# Nanobody mutants against an MmcQ/YjbR family DNA-binding protein

A loop tryptophan is the most distinctive residue of this site, which also holds other aromatic rings and several lysines and arginines. The target is an MmcQ/YjbR family DNA-binding protein from the Terrabacteria group, and the binder is a nanobody. All structures and effects come from computation and interface scoring, with no experimental measurement.

Target sequence: MAHPRMYDEDDPLLARVREVCLALPESAEVESWGRPTFRAGKKIFAVYGASGEDSHALIVKPDPAERDALVDDPRFFSPPYFGPSGWLALDLDAAAPDWDEVTELATDSYRQVALVRMLKALDA

Starting nanobody: QLQLVESGGGLVQAGGSLRLSCTASGSVYIMGWFRQGPGKEREFVAVIMGKEGIIEYVDSVKGRFTISRDNAKNTLYLQMNSLKSEDTAVYYCAASLSIDEADMYWGKGTRVTVSS

A model of the two together, with the target as the first chain:
Amino acid sequence: MAHPRMYDEDDPLLARVREVCLALPESAEVESWGRPTFRAGKKIFAVYGASGEDSHALIVKPDPAERDALVDDPRFFSPPYFGPSGWLALDLDAAAPDWDEVTELATDSYRQVALVRMLKALDA
Amino acid sequence: QLQLVESGGGLVQAGGSLRLSCTASGSVYIMGWFRQGPGKEREFVAVIMGKEGIIEYVDSVKGRFTISRDNAKNTLYLQMNSLKSEDTAVYYCAASLSIDEADMYWGKGTRVTVSS
Repeated sequence: MAHPRMYDEDDPLLARVREVCLALPESAEVESWGRPTFRAGKKIFAVYGASGEDSHALIVKPDPAERDALVDDPRFFSPPYFGPSGWLALDLDAAAPDWDEVTELATDSYRQVALVRMLKALDA
Repeated sequence: QLQLVESGGGLVQAGGSLRLSCTASGSVYIMGWFRQGPGKEREFVAVIMGKEGIIEYVDSVKGRFTISRDNAKNTLYLQMNSLKSEDTAVYYCAASLSIDEADMYWGKGTRVTVSS
């Protein structure tokens, strides 16, 4: 058993996050350090859970052009313990999630790390 | 590429203490300790995640082990107190380079033997 699991398998927010993230070309879920992570090849584009066992947050790397506006949005916070790396956490408990918005955030993050082949598949 | 070098292992009596160190050859975002006891699978021990230091432990070591890191030296520490025979294992340093790297890098391990 690697790291203790930091999420519930029955979490309905995680189920929706999985639907969004795993729809992207060649995406995969890999549990890392007890958390679901979603990656395009070697690179992570989303992490579920920011801190603690009960964290219901989606960590993504926003489009750099949009980041300043998102930092001012109260639903977003700096991921605790991940430092200033350009990543933001969306609090999925703060308000009912807009799943179209979540899809856009995940896709924008994916575009920043995906291989050219994956981007071609996404845009096909 | 990234190299992780552990030190500080040895033979110690039950109830004793040891301090493990792990030096990384470059900057890393997540660092942690795993261990593999005789005839067992590798198991998680402790982790520090990010610059601000989320710290998590496996239940069996809480209150006895303390993880810390010196980011300026790229060095991870594990202070192990009140050691028990079940803590006998090869201890491995593990690291991830950044939040956007899923792969973990591993050290070669340092052996800890706790005698009854």

Numbering is sequential along each chain and follows no antibody scheme. Target residues are labelled as such, and all others belong to the nanobody, whose binding loops are CDR1, CDR2 and CDR3. Each mutant is built on and compared with the reference, the best design so far.

## M49K+E52Y

M49K+E52Y is predicted to bind more weakly than the starting design. Both positions lie in CDR2, where Met49 rests against target Arg35 and Glu52 only grazes target Pro80. The mutant has no reliably modelled arrangement. A lysine beside an arginine suggests charge repulsion, though the tyrosine may also contribute.

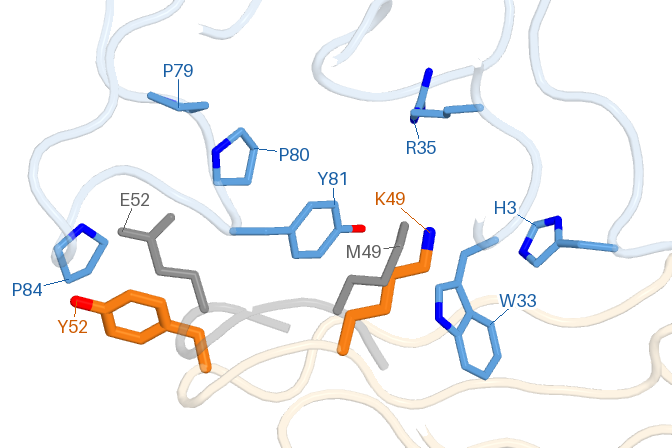
M49K+E52Y near target Arg35 and Pro80, with old side chains in gray, new ones in orange and target residues in blue. In every panel, a dashed line is a polar contact in that particular model; the text follows the consensus of the predictions, so the two can differ.

## I54R+A94L

Predicted binding is weaker with I54R+A94L. Ile54 in CDR2 lies against target Tyr81, and Ala94, at the base of CDR3, just reaches target Trp33. The new contacts are uncertain, but arginine brings charge to a nonpolar contact and leucine may crowd the tryptophan.

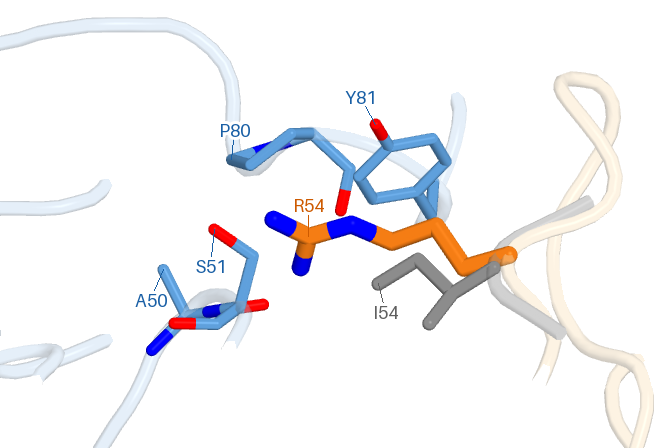
I54R laid onto the reference pose, beside target Pro80 and Tyr81.

## I30A+A102V

I30A+A102V is inferior by the score. Ile30 in CDR1 touches target Trp33, while Ala102 in CDR3 fits against target Arg39 and Ile44 and forms a backbone hydrogen bond with target Lys42. The mutant cannot be placed with confidence. Alanine may give up packing at position 30, or the branched valine may disturb the close backbone approach at 102.

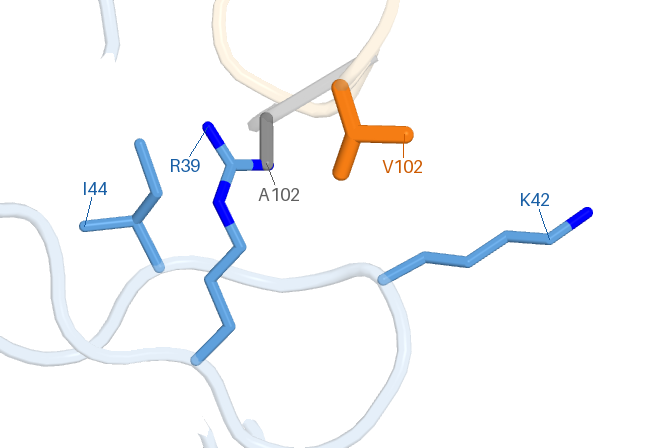
A102V among target Arg39, Lys42 and Ile44.

## I54V+E56Y+I99P

I54V+E56Y+I99P leaves predicted binding about unchanged, and the mutations are not kept. Val54 preserves the contact with target Tyr81. Glu56, just past CDR2, has a salt bridge to target Arg35 and a hydrogen bond to target His3. Tyr56 instead bonds to the backbone of target Ala50 and leans on target Ser51 and Pro80. In CDR3, Pro99 exchanges the isoleucine's packing against target Phe82 and Trp87 for packing and a backbone hydrogen bond with target Tyr81. The gains and losses appear to cancel.

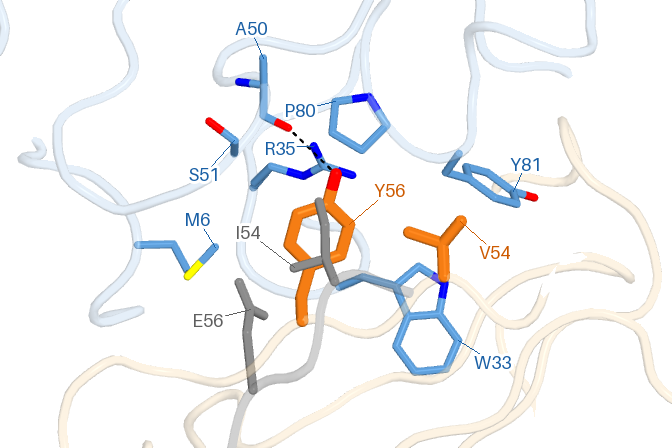
E56Y and I54V with target Arg35, Ala50, Ser51, Pro80 and Tyr81.

## G32F+I54M+I99V

The G32F+I54M+I99V mutant is predicted to bind more weakly, and it yields no dependable structure. Gly32, just after CDR1, sits at the edge of target Trp33, where a phenyl ring may not fit. Met54 also puts a more flexible chain at the contact with target Tyr81, and Val99 shortens the one that reaches target Phe82 and Trp87.

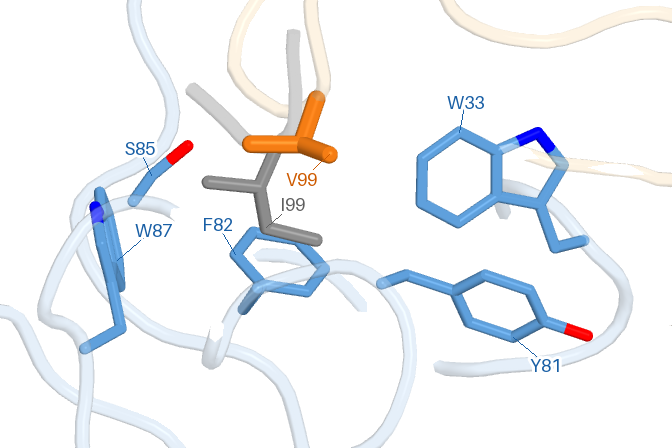
I99V beside target Tyr81, Phe82 and Trp87.

## S96I+D100F+M104V

With S96I+D100F+M104V, all in CDR3, predicted binding is weaker. In the reference, Ser96 hydrogen-bonds to target Trp33, Met104 lies against the same ring, and Asp100 pairs backbone to backbone with target Ile44. The mutant's placement is unresolved. It loses a hydroxyl, a negative charge and the reach of methionine together, so the cause cannot be singled out.

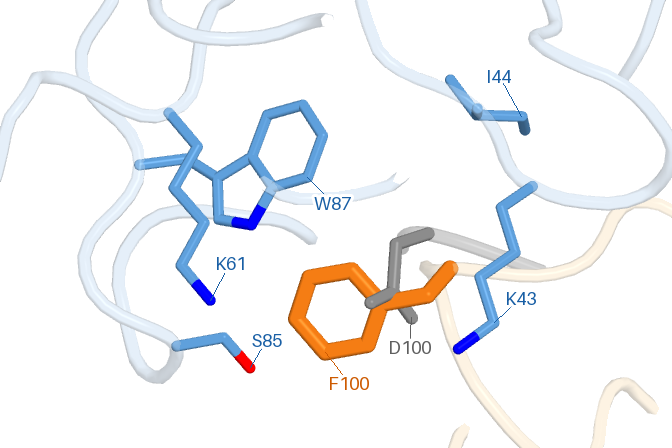
D100F near target Lys43, Ile44, Lys61 and Trp87.

## G32R+E52R+D100G

G32R+E52R+D100G comes out inferior by the score, with no trustworthy model of its contacts. Gly32 and Glu52 only brush target Trp33 and Pro80, respectively. Adding two arginines while removing two acids probably suits this basic site poorly, and glycine at 100 may loosen the backbone that pairs with target Ile44.

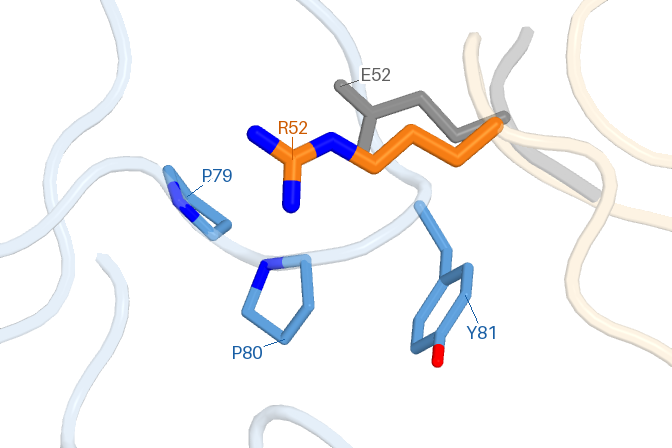
E52R superimposed on the reference pose, by target Pro79, Pro80 and Tyr81.

## I30S+I99P

I30S+I99P is predicted to bind more tightly and becomes the reference. Ser30 still touches target Trp33 and adds a hydrogen bond to target Tyr81, which an isoleucine side chain cannot make. Pro99 also lies against that tyrosine, whereas Ile99 meets target Phe82 and Trp87.

The nanobody shifts on the target. Framework Phe44 gains contact with target Trp33 and Gly34, and Glu41 forms a salt bridge with target Arg5, while Ser96 loses its bond to target Trp33 and Ala102 leaves target Ile44. I99P also appears in the neutral I54V+E56Y+I99P mutant, so the gain can only be assigned to the pair.

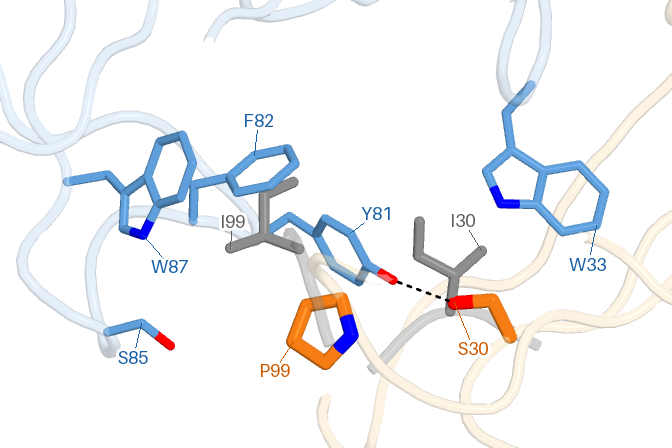
I30S+I99P with target Trp33, Tyr81, Phe82 and Trp87.

## Y29M+S30L+S98A

Y29M+S30L+S98A is superior by the score, and all three mutations carry forward. In CDR1, Met29 takes over the packing of Tyr29 against target Tyr81. Leu30 gives up the serine's hydrogen bond but spans target Trp33 and Tyr81. Position 98 in CDR3 hardly meets the target in either form.

Elsewhere, Glu52 gains a hydrogen bond to the backbone of target Tyr81 and a contact with target Pro84, while the Glu41 salt bridge disappears. Better nonpolar cover of the two rings is one plausible reason for the gain.

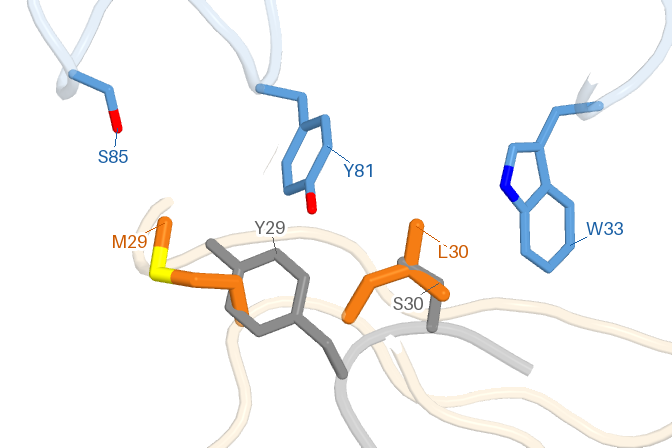
S30L and Y29M next to target Trp33, Tyr81 and Ser85.

## P99V+D100I+D103Q

Predicted binding is far weaker for P99V+D100I+D103Q. In the current reference, Asp100 forms a salt bridge with target Lys43, touches target Trp87 and keeps its backbone bond to target Ile44. Asp103 pairs with target Arg39, and Pro99 sits against target Tyr81 and Phe82. No clear binding mode emerges for the mutant, plausibly because it removes both acids along with the rigid proline.

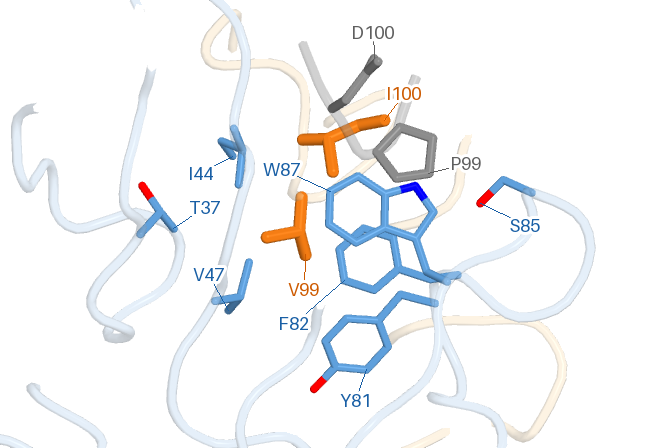
D100I and P99V near target Ile44, Tyr81, Phe82 and Trp87.

## M29T+M49Y+D100F

M29T+M49Y+D100F is predicted to bind much more weakly. Both methionines contact target Tyr81 in the reference, and the mutant's geometry is uncertain. Threonine may be too short for that contact and tyrosine too bulky, while Phe100 cannot form the salt bridge to target Lys43.

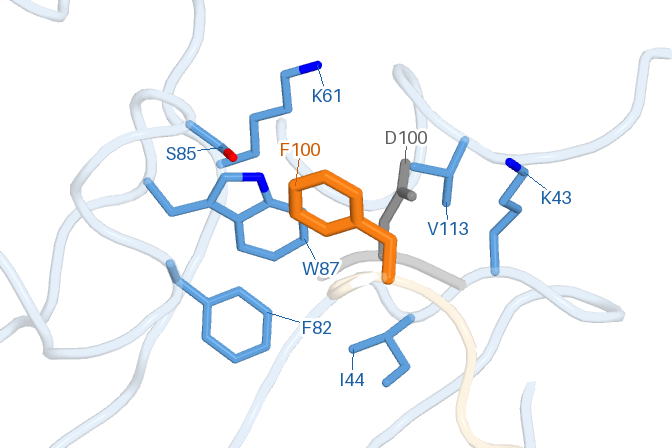
D100F with target Lys43, Ile44, Lys61, Phe82 and Trp87.

## G50R+E56D+D100S

G50R+E56D+D100S is far inferior by the score. Gly50 in CDR2 skims target Tyr81, and Arg50 finds no stable partner. The shorter Asp56 keeps the salt bridge to target Arg35 but loses the hydrogen bond to target His3. Ser100 retains the backbone bond to target Ile44, without the contacts to target Lys43 and Trp87.

The nanobody also moves, and Met29 comes away from target Tyr81. The result suggests that backbone pairing at position 100 is not enough, although the other two mutations may share the cost.

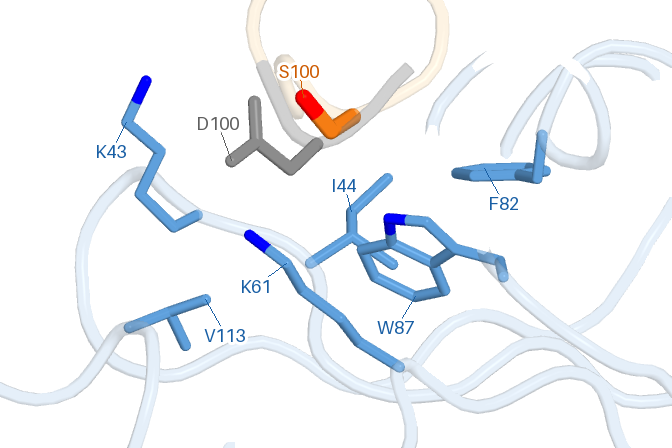
D100S beside target Lys43, Ile44, Lys61 and Trp87.

## E56D+D100S+A102S

For E56D+D100S+A102S, predicted binding is much weaker and the complex is poorly defined. The mutant again shortens the acid facing target Arg35 and removes the one facing target Lys43. It also adds a hydroxyl where the Ala102 methyl fits among target Arg39, Lys42 and Ile44. A large loss therefore occurs without G50R too, which casts suspicion on the shared mutations.

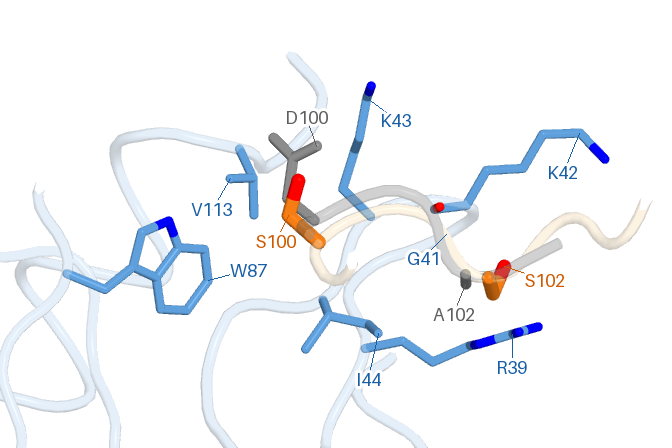
D100S and A102S laid onto the reference pose, with target Arg39, Lys42, Lys43 and Ile44.

## E56L+S96Y+D100L

E56L+S96Y+D100L is predicted to bind far more weakly. Leucine can replace neither the salt bridge from Glu56 to target Arg35 nor that from Asp100 to target Lys43. Ser96 makes only marginal contact with target Tyr81, yet may lack room for a ring. Without a reliable structure of the mutant, these reasons remain inferences.

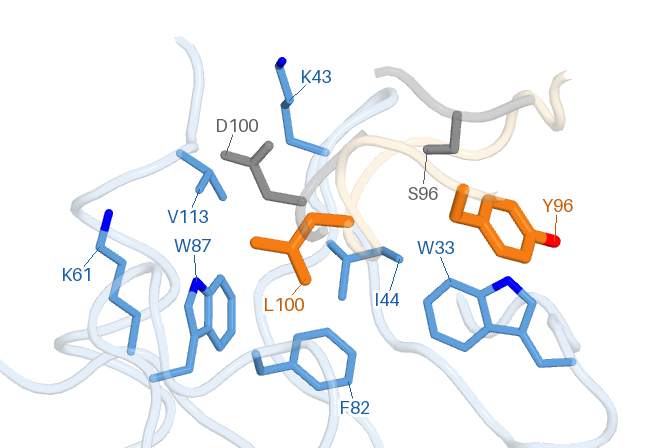
D100L and S96Y near target Trp33, Lys43, Ile44 and Trp87.

## L30S+D100T

L30S+D100T is greatly inferior by the score, and its contacts cannot be assigned. It removes the leucine that spans target Trp33 and Tyr81 and the charge that pairs with target Lys43. Since an earlier reference accommodates Ser30, the neutral, branched Thr100 is the likelier cause.

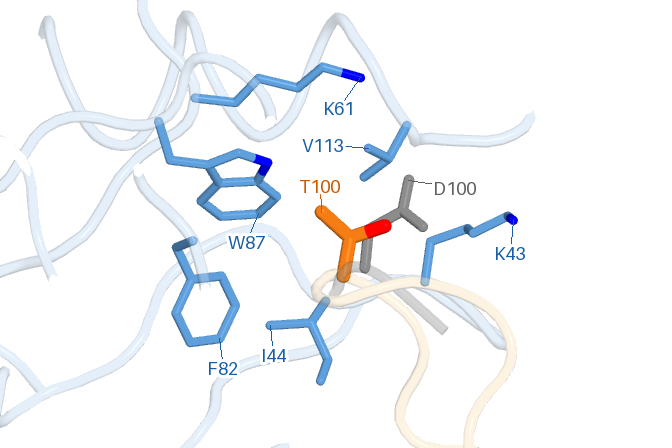
D100T overlaid on the reference pose, beside target Lys43, Ile44 and Lys61.

## M29F+L30F+M49W

M29F+L30F+M49W makes predicted binding much weaker. All three original side chains gather around target Tyr81, and Leu30 also meets target Trp33. The mutant settles into no convincing position. Three large, rigid rings probably overfill a space that aliphatic chains can adapt to.

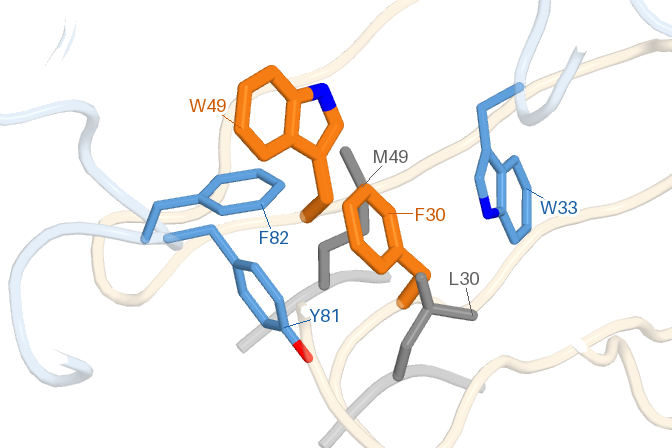
M49W and L30F with target Trp33, Tyr81 and Phe82.

## L30V+E56A

The L30V+E56A mutant is predicted to bind much more weakly. Val30 keeps the leucine's partners, target Trp33 and Tyr81. Ala56 touches target Met6 but loses the salt bridge to target Arg35 and the hydrogen bond to target His3. Glu52 also leaves target Pro84, and added contacts from Ala94 and Ser96 to target Trp33 do not compensate.

The contacts point mainly to E56A. Tyr56 lacks the same salt bridge in an earlier, neutral mutant, so the problem may be losing it with so little in exchange.

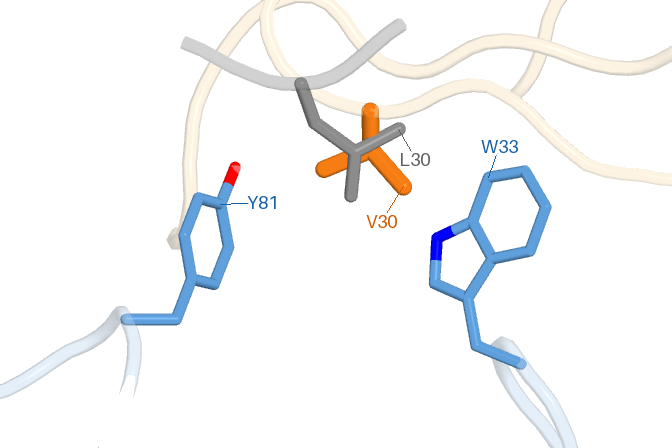
L30V next to target Trp33 and Tyr81.

## L30F+E52F+A102V

By the score, L30F+E52F+A102V is far inferior, and it gives no credible complex. A phenylalanine side chain cannot reproduce the hydrogen bond from Glu52 to the backbone of target Tyr81. Phe30 may crowd target Trp33 and Tyr81, and Val102 may strain the backbone pairing with target Lys42. Those two mutations each occur in another weaker mutant, but never alone.

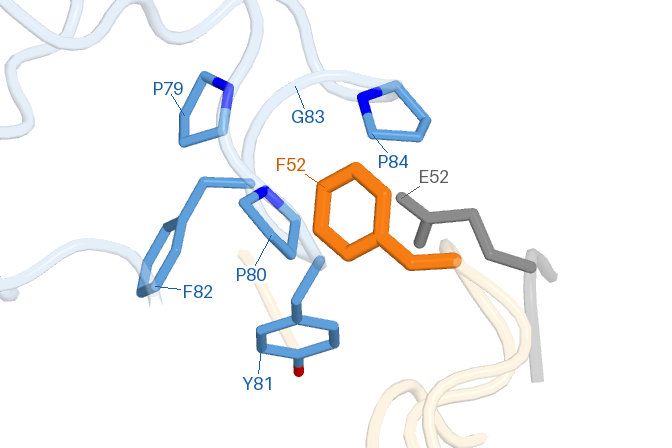
E52F placed on the reference pose, near target Pro80, Tyr81 and Pro84.

## M29D+L30S+M104H

Predicted binding is stronger with M29D+L30S+M104H, which becomes the reference. Asp29 keeps the methionine's contact with target Tyr81 and adds a hydrogen bond to it. Ser30 trades packing against that tyrosine for another hydrogen bond while still touching target Trp33. His104 meets target Trp33, as Met104 does, and also reaches target Ser32.

Met49 gains contact with target Trp33, and Phe44 moves from target His3 to target Met6 and Gly34. Glu56 loses its bond to target His3, and Glu101 its salt bridge to target Lys43. The polar partners for the tyrosine and the broader packing plausibly outweigh these losses, though no mutation is isolated.

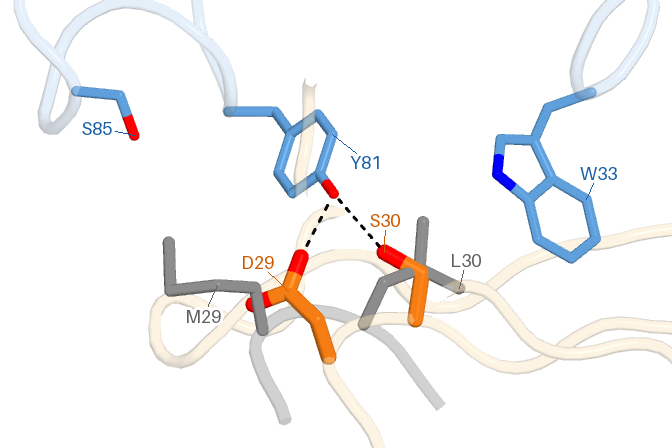
L30S and M29D beside target Trp33, Tyr81 and Ser85.

## Y29D+I30S+S98A+I99P+M104H

The best design overall carries Y29D+I30S+S98A+I99P+M104H relative to the start. It is predicted to bind far more tightly than the starting nanobody, and its interface is modelled with confidence.

Final nanobody: QLQLVESGGGLVQAGGSLRLSCTASGSVDSMGWFRQGPGKEREFVAVIMGKEGIIEYVDSVKGRFTISRDNAKNTLYLQMNSLKSEDTAVYYCAASLAPDEADHYWGKGTRVTVSS

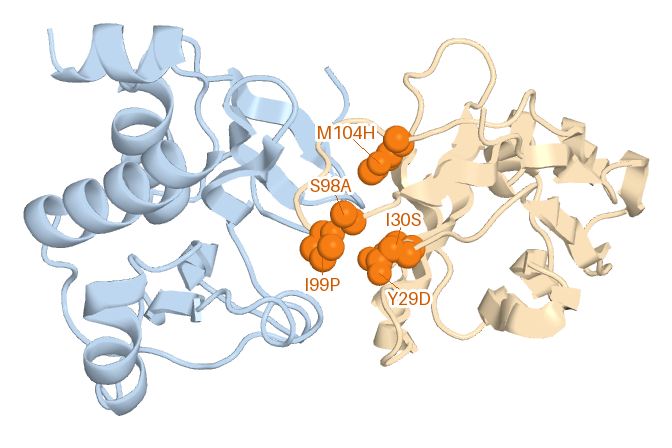
The whole final complex, with the target in pale blue, the nanobody in pale orange and side chains that differ from the start as orange spheres.

## What the target wants from a binder

The predictions favor close packing around target Trp33 and Tyr81. Ser30, Phe34, Phe44, Val47, Met49, Ala94 and His104 surround the tryptophan. Met49, Ile54 and Pro99 give the tyrosine nonpolar cover, while the small polar Asp29 and Ser30 hydrogen-bond to it. Methionine and leucine also serve at 29 and 30, though the polar pair together with His104 ranks higher.

They also favor acids opposite the target's basic residues: Asp100 for target Lys43 and Lys61, Asp103 for target Arg39, and Glu56 for target Arg35. The case for Asp100 is the most consistent, since every mutant replacing it is predicted to bind more weakly, although each carries other mutations too. The backbone at 100 and 102 pairs with target Ile44 and Lys42, and a small alanine appears to suit 102.

The predictions disfavor removing these acids without replacement contacts, adding positive charge in CDR2, and placing aromatic rings at 30, 32 or 49. Because the mutations come in combinations, the support is firmer for this overall pattern than for any single substitution.